# Side-chain swaps in a nanobody directed at a YARHG domain

The chemical problem at this site is to cover a mixed surface: acidic and polar groups on a helical stretch lie beside loops bearing tyrosines and prolines. A binder must fit the nonpolar parts while compensating the polar groups it strips of water. The target is a YARHG domain-containing protein from Butyrivibrio, possibly a single domain of it, and the binder is a 113-residue nanobody.

Target sequence: MTEADLMWLSAQELTYARNEIYARHGFIFKSDELNEYFGSKSWYYPNPEFDGTLYGIEKSNALFIKDYQEKYNLQYKPN

Starting nanobody: EVQLVESGGGVVQPGGSLRLSCVASRIIVRNIKMAWYRQTPGNQRDWLATIYPGTPDIYADSVKGRFTVSRDNAKNTVYLQMNSLRPEDTALYYCRDNKHGYWGQGTLVTVSS

Predicted structure:
């Protein structure tokens, strides 16, 4: 993943892209906005056993997006 | 064609309870994701809960602990059990078929002080 992959995304789109990594493991969010959005996806099934710990490339990608958002002040707080 | 019919709305005092029903036709509720929403005049529909086949359901923060969803596969029906009702819960309540995007026509709940 490079900055070129992210440069046209809004703060909201970056937040959704980062959180999709968690949602694909069935993460149950604290945010109603994220739970509604991801909760309706055909591939999403809640998994209360998933504590949010990522490994390998998924961890690297989530951190890359987070660091990019911090670097360019592109934070978005879902409701 | 899919039809969703909500019922069980009415007038209730604060602190009371109601159970809403959503009877489905031409889909099998056991196999699909269903959801409950509500709407007040002039506002967007607010998501309340999503009902999953085979995994735990998820709830909006404002209703967690007070509202419970369930399904009765034999009756092809999903339910919203609403407890500890507040005036802020006054709304038109909808069920939704999240697989196909169909909506019911809604059932009105009024919580009067």
């Amino acid at each position: 993943m490079t900055e070129a992959d992210l440069m046209w995304l809004s703060a909201q789109e970056l937040t959704y892209a980062r959180n999709e990594i968690y949602a694909r493991h069935g993460f149950i969010f604290k945010s109603d906005e994220l739970n509604e959005y991801f909760g309706s996806k055909s591939w999403y099934y809640p998994n209360p056993e998933f504590d949010g710990t990522l490994y390998g490339i998924e961890k690297s990608n989530a951190l890359f997006i987070k660091d990019y958002q911090e670097k360019y002040n592109l934070q978005y707080k879902p409701n | 064609e899919v039809q969703l019919v909500e019922s069980g709305g009415g007038v209730v005092q604060p602190g009371g309870s109601l159970r809403l029903s959503c009877v489905a036709s031409r889909i099998i509720v056991r196999n699909i994701k269903m959801a409950w929403y509500r709407q007040t005049p002039g506002n967007q529909r607010d998501w309340l809960a999503t009902i999953y086949p085979g995994t735990p359901d998820i709830y909006a923060d404002s209703v967690k602990g007070r509202f419970t969803v369930s399904r009765d596969n034999a009756k092809n029906t999903v339910y919203l059990q609403m407890n500890s009702l507040r005036p802020e819960d006054t709304a038109l309540y909808y069920c939704r078929d999240n697989k196909h995007g169909y909506w019911g026509q809604g059932t009105l709940v009024t919580v009067s002080s």

All structures and outcomes are computed rather than measured, each effect coming from a comparison of predicted interfaces. Numbering is sequential along each chain and follows no antibody scheme. Every swap is made in the binder, on the best design so far, called the parent sequence.

At the outset, binder framework residues Tyr37, Trp47 and Asp61 meet the target's helical stretch at Asp32, Asn35 and Glu36. Lys33 in CDR1 and several CDR2 residues engage the target from Gly39 to Pro48.

1. Variant Y52W/P53D/I58L behaves in the prediction as a severely compromised binder. In the parent sequence, Tyr52 hydrogen-bonds to the backbone of target Gly39 and packs against target Tyr44 and Pro46. Pro53 grazes target Tyr45, and Ile58 rests on target Asn35 and Pro46. The variant has no reliable placement, and these CDR2 swaps cannot be judged separately.

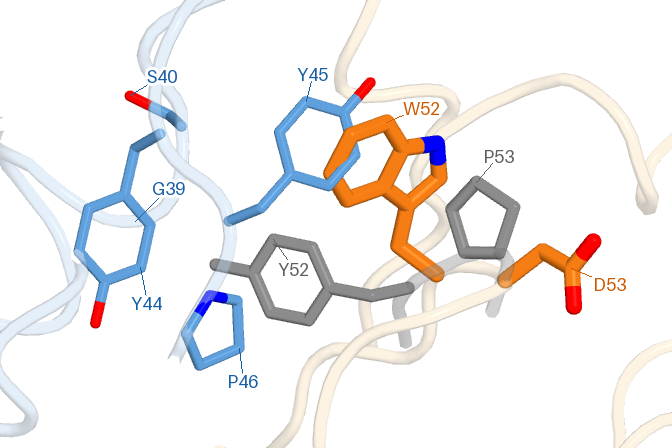
Y52W and P53D overlaid on the earlier pose near target Gly39, Tyr44, Tyr45 and Pro46, with old side chains gray, new ones orange and target residues blue. The close-ups each come from a single predicted structure, whose polar contacts are dashed; the text goes by what most predictions agree on, which may be fewer bonds.

2. For N31I/I32T/P56I, the predicted call is enhanced binding. Neither CDR1 position touches the target steadily, before or after. In CDR2, Pro56 meets only target Pro48, whereas Ile56 also reaches target Ile28, plausibly extending a hydrophobic contact. The hydrogen bond to the target's Gly39 backbone passes from binder Tyr52 to Lys33. No swap can yet be credited alone, and all three enter the parent sequence.

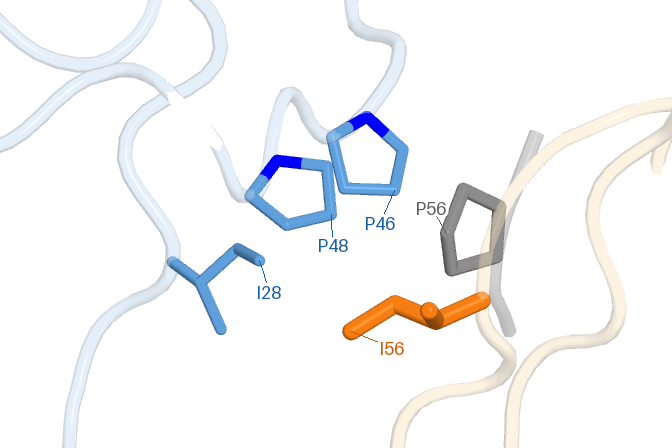
P56I beside target Ile28, Pro46 and Pro48.

3. In the K33R/P53I/I58V variant, the modelled association is much weaker than in the parent sequence. Lys33 had hydrogen-bonded to the backbone of target Gly39, Lys41 and Tyr44, and arginine's broad guanidinium may suit that spot poorly. However, the Pro53 and Ile58 packing is altered too, and no dependable pose remains to distinguish the causes.

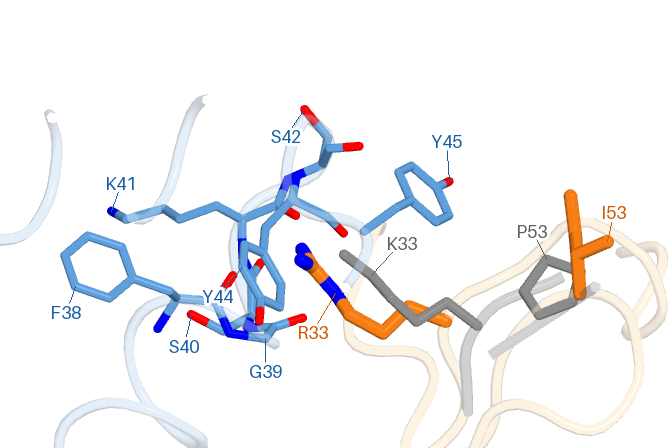
K33R and P53I overlaid on the earlier pose near target Gly39, Lys41, Tyr44 and Tyr45.

4. Introducing T55G leaves predicted affinity about the same. Thr55 in CDR2 only brushes target Pro46, and glycine makes no steady contact. Some packing elsewhere lapses, including that of binder Ile56 on target Ile28, without evident cost. The parent sequence stands.

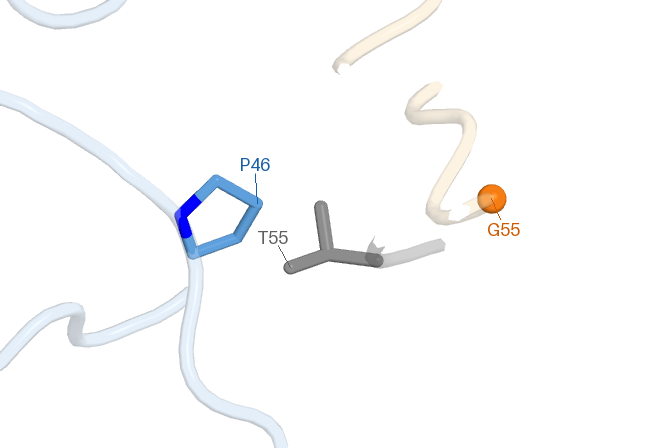
T55G beside target Pro46.

5. Variant K33Y/P53L/I56L is predicted to be a far poorer binder and has no settled pose. It removes the Lys33 amine that bonds to the target backbone, replaces the proline against target Tyr45, and shifts the side-chain branching next to target Ile28 and Pro48. Any of these could contribute.

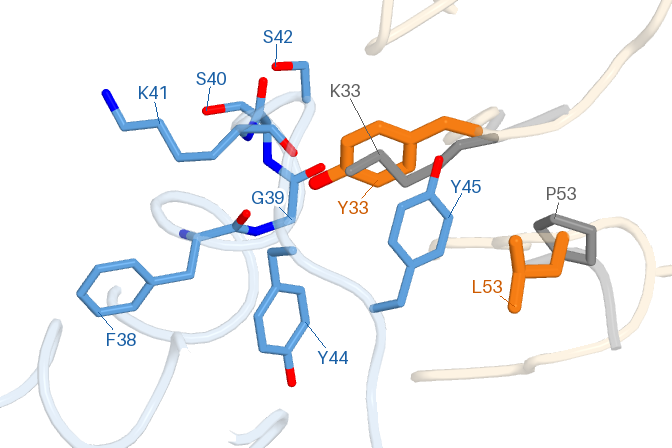
K33Y and P53L overlaid on the earlier pose near target Gly39, Lys41, Tyr44 and Tyr45.

6. For Y52H/Y59H/N98S, the computed result is sharply reduced binding. Tyr52 had lain against target Tyr44, Tyr45 and Pro46, while Tyr59 only skimmed target Asp32. Asn98 in CDR3 had bonded to the backbone of target Gly39 and touched target Ser40. The smaller replacements may fall short of these partners, but the variant's placement is too uncertain to tell.

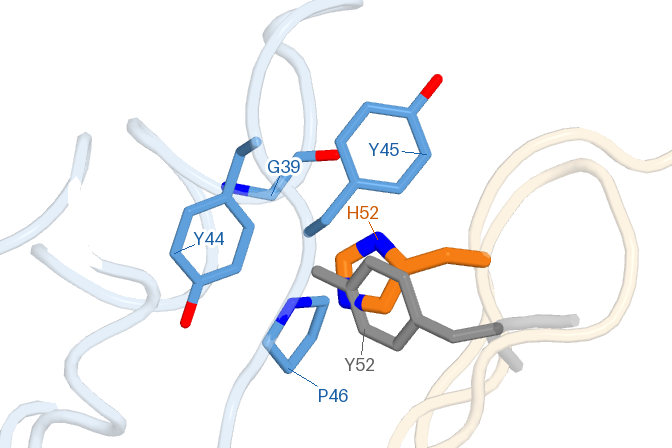
Y52H near target Gly39, Tyr44, Tyr45 and Pro46.

7. With I56P, the predicted association is much weaker than in the parent sequence. Restoring proline removes the isoleucine lying against target Ile28 and Pro48, and no reliable pose survives. This isolates Ile56 as important in the present background, perhaps for its nonpolar reach or greater backbone freedom. The starting design does dock with Pro56, so the effect seems to depend on the accompanying CDR1 swaps.

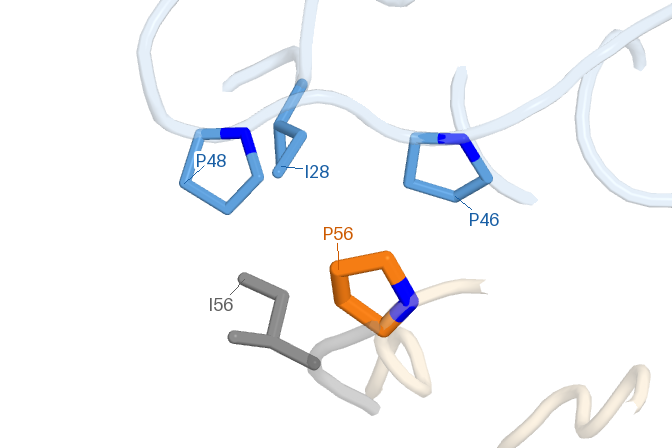
I56P beside target Ile28, Pro46 and Pro48.

8. Introducing Y52K/T55I/I58L greatly lowers predicted affinity, leaving the binding mode unresolved. Lysine puts a flexible, charged chain where a ring packed against the target's Tyr44–Pro46 segment. Leucine reshapes the contact with target Ile28, Asn35 and Pro46, and position 55 was marginal beforehand. The individual effects are not separable.

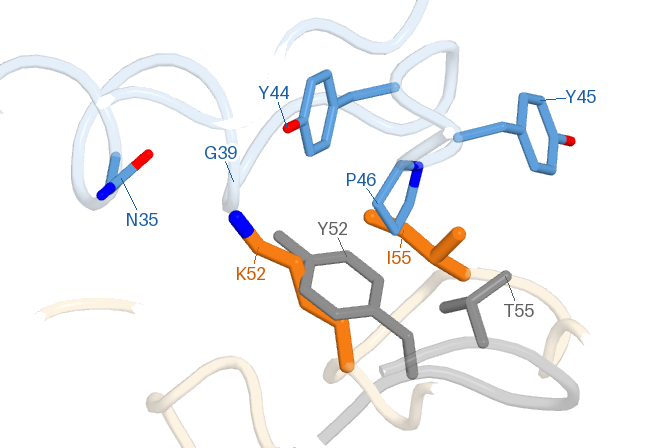
Y52K and T55I near target Asn35, Tyr44, Tyr45 and Pro46.

9. Variant K99D behaves in the prediction as an improved binder. Neither residue at this CDR3 position contacts the target steadily. Elsewhere, binder Lys33, Tyr52 and Ile56 lose their contacts with target Gly39, Tyr45 and Ile28, respectively. The contacts do not explain the gain, though an indirect effect on the loop is possible. Asp99 joins the parent sequence.

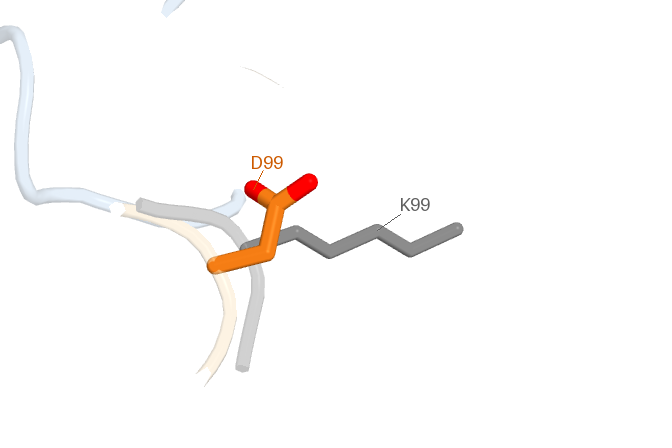
K99D, with no target residue close enough to draw.

10. For K33Y, the predicted call is reduced binding. Lys33 bonds to the backbone of target Lys41 and Tyr44 and packs on target Tyr45, whereas tyrosine keeps only the Tyr44 bond. Binder Tyr52 and Gly54 gain hydrogen bonds, but Asn98 loses its bond to target Gly39. A flexible amine probably serves several backbone carbonyls better than a hydroxyl on a rigid ring can.

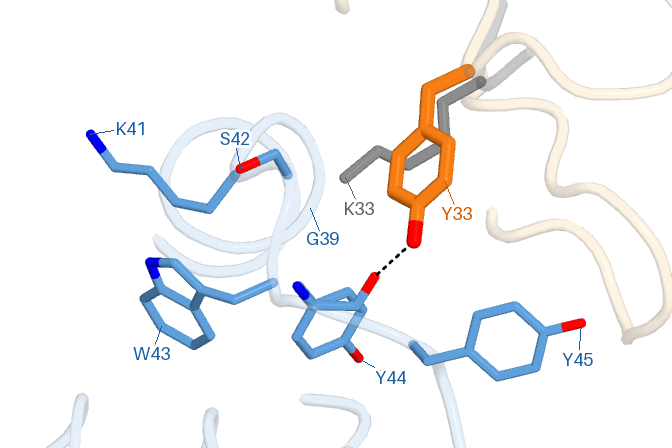
K33Y near target Gly39, Lys41, Tyr44 and Tyr45.

11. In the I58F variant, the computed association is far weaker than in the parent sequence. Ile58 fits among target Ile28, Asn35 and Pro46, where the helix and loops meet. Phenylalanine yields no trustworthy pose, which suggests that hydrophobicity alone is insufficient and that shape matters here.

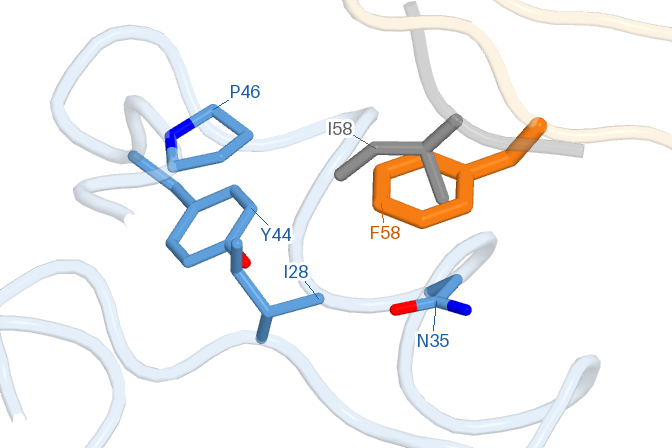
I58F among target Ile28, Asn35, Tyr44 and Pro46.

12. Introducing P53Y/I56W/Y59H lowers predicted affinity steeply. Large aromatics replace Pro53, against target Tyr45, and Ile56, now against target Pro46 and Pro48. The swap at Tyr59 alters only a glancing contact with target Asp32. Crowding is plausible, but without a well-defined pose it cannot be assigned to any one swap.

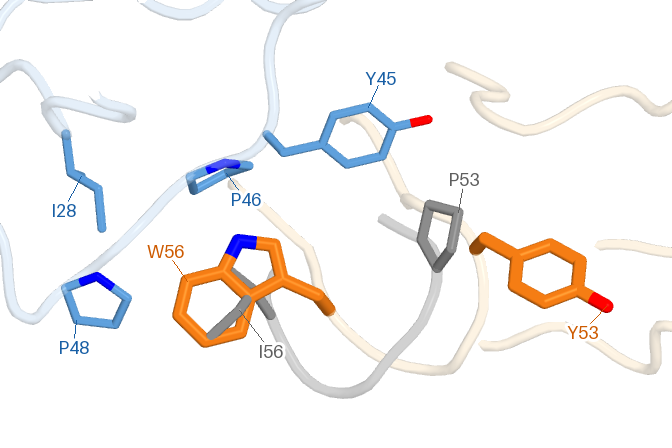
I56W and P53Y near target Ile28, Tyr45, Pro46 and Pro48.

13. Variant D57I is predicted to be a better binder. Position 57 has no steady target contact in either form, so direct contacts do not account for the result. A β-branched residue might steady the CDR2 stretch carrying Ile56 and Ile58, or losing a negative charge might help near an acidic target. Ile57 is carried forward.

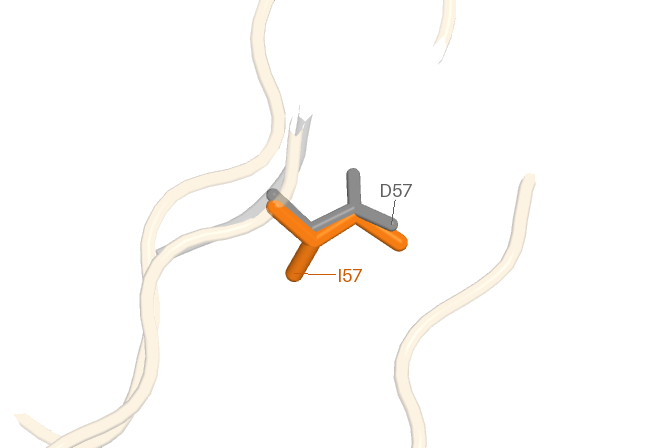
D57I, with no target residue close enough to draw.

14. For T55G, repeated in the updated parent sequence, the prediction is essentially unchanged binding. Neither threonine nor glycine now touches the target steadily, consistent with a dispensable side chain. Thr55 is retained.

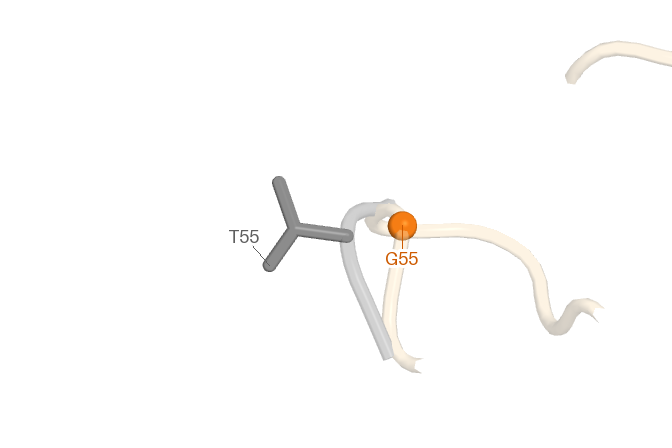
T55G, with no target residue close enough to draw.

15. In the G101D variant, the modelled association is about as strong as in the parent sequence. This CDR3 position stays clear of the target. Binder Arg96 gains a hydrogen bond to target Ser40 without apparent benefit, and the swap is not kept.

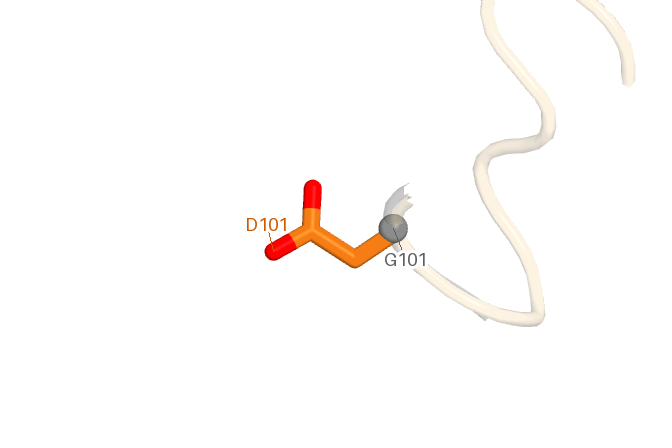
G101D, with no target residue close enough to draw.

16. Introducing G54R lowers predicted affinity. Neither residue makes a steady target contact, and binder Lys33 even gains packing on target Tyr45, so the contacts leave the loss unexplained. Glycine may permit a CDR2 turn that arginine adopts less readily.

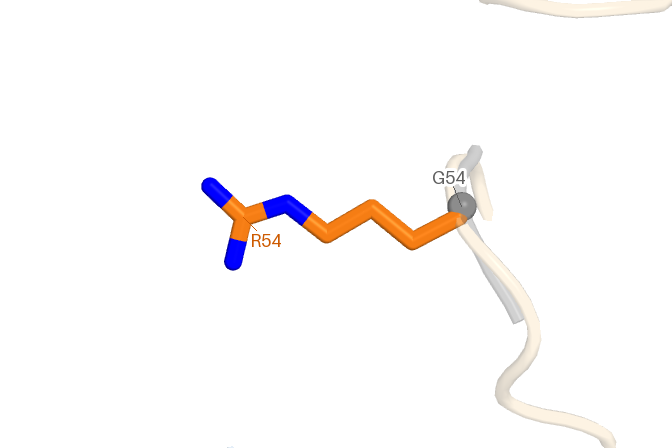
G54R, with no target residue close enough to draw.

17. Variant Y52R behaves in the prediction as a severely compromised binder, with no reliable placement. Tyr52 had packed against target Tyr44 and Pro46, and a charged guanidinium presumably substitutes poorly for its ring. The variants containing Trp52, His52 or Lys52 also fit a preference for tyrosine, although only this one isolates the position.

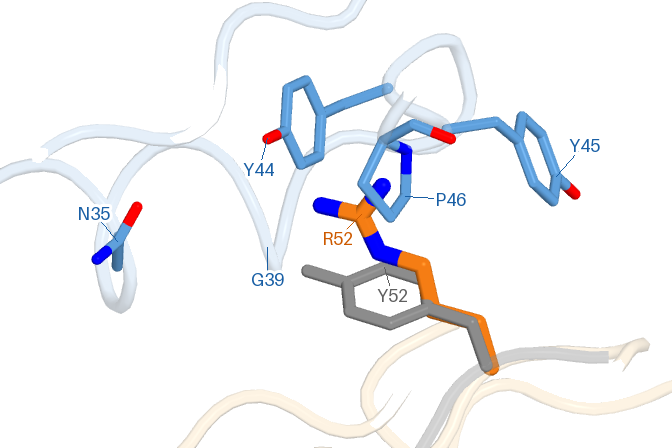
Y52R overlaid on the earlier pose near target Asn35, Gly39, Tyr44, Tyr45 and Pro46.

The best design overall is variant 13, which carries N31I, I32T, P56I, D57I and K99D. It has a confidently modelled interface and is predicted to bind far better than the starting nanobody.

Final sequence: EVQLVESGGGVVQPGGSLRLSCVASRIIVRITKMAWYRQTPGNQRDWLATIYPGTIIIYADSVKGRFTVSRDNAKNTVYLQMNSLRPEDTALYYCRDNDHGYWGQGTLVTVSS

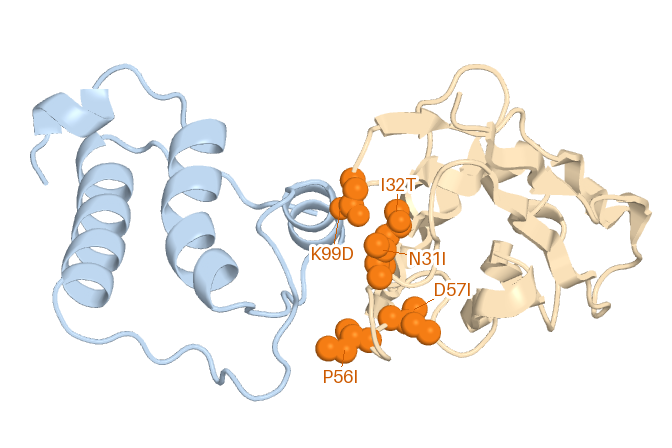
The final complex, with the target pale blue, the binder pale orange and side chains that differ from the start as orange spheres.

Against this target, the predictions favor a binder that combines backbone hydrogen bonds with closely fitted nonpolar packing. Lys33 supplies an amine for the backbone of target Lys41 and Tyr44, and Tyr52 lays a ring against target Tyr44 and Pro46. Branched aliphatic chains suit the neighboring surface, with Ile56 on target Pro46 and Pro48, and Ile58 among target Ile28, Asn35 and Pro46.

Other binder contacts persist without being tested singly: Pro53 on target Tyr45, Asn98 bonding to target Gly39, and framework Tyr37, Trp47 and Asp61 along the target helix. Away from direct contact, the predictions favor Ile57 and Asp99 for reasons that remain uncertain, and they tolerate glycine at 55 and aspartate at 101. They disfavor tyrosine at 33, arginine at 52 or 54, a return to proline at 56, and phenylalanine at 58.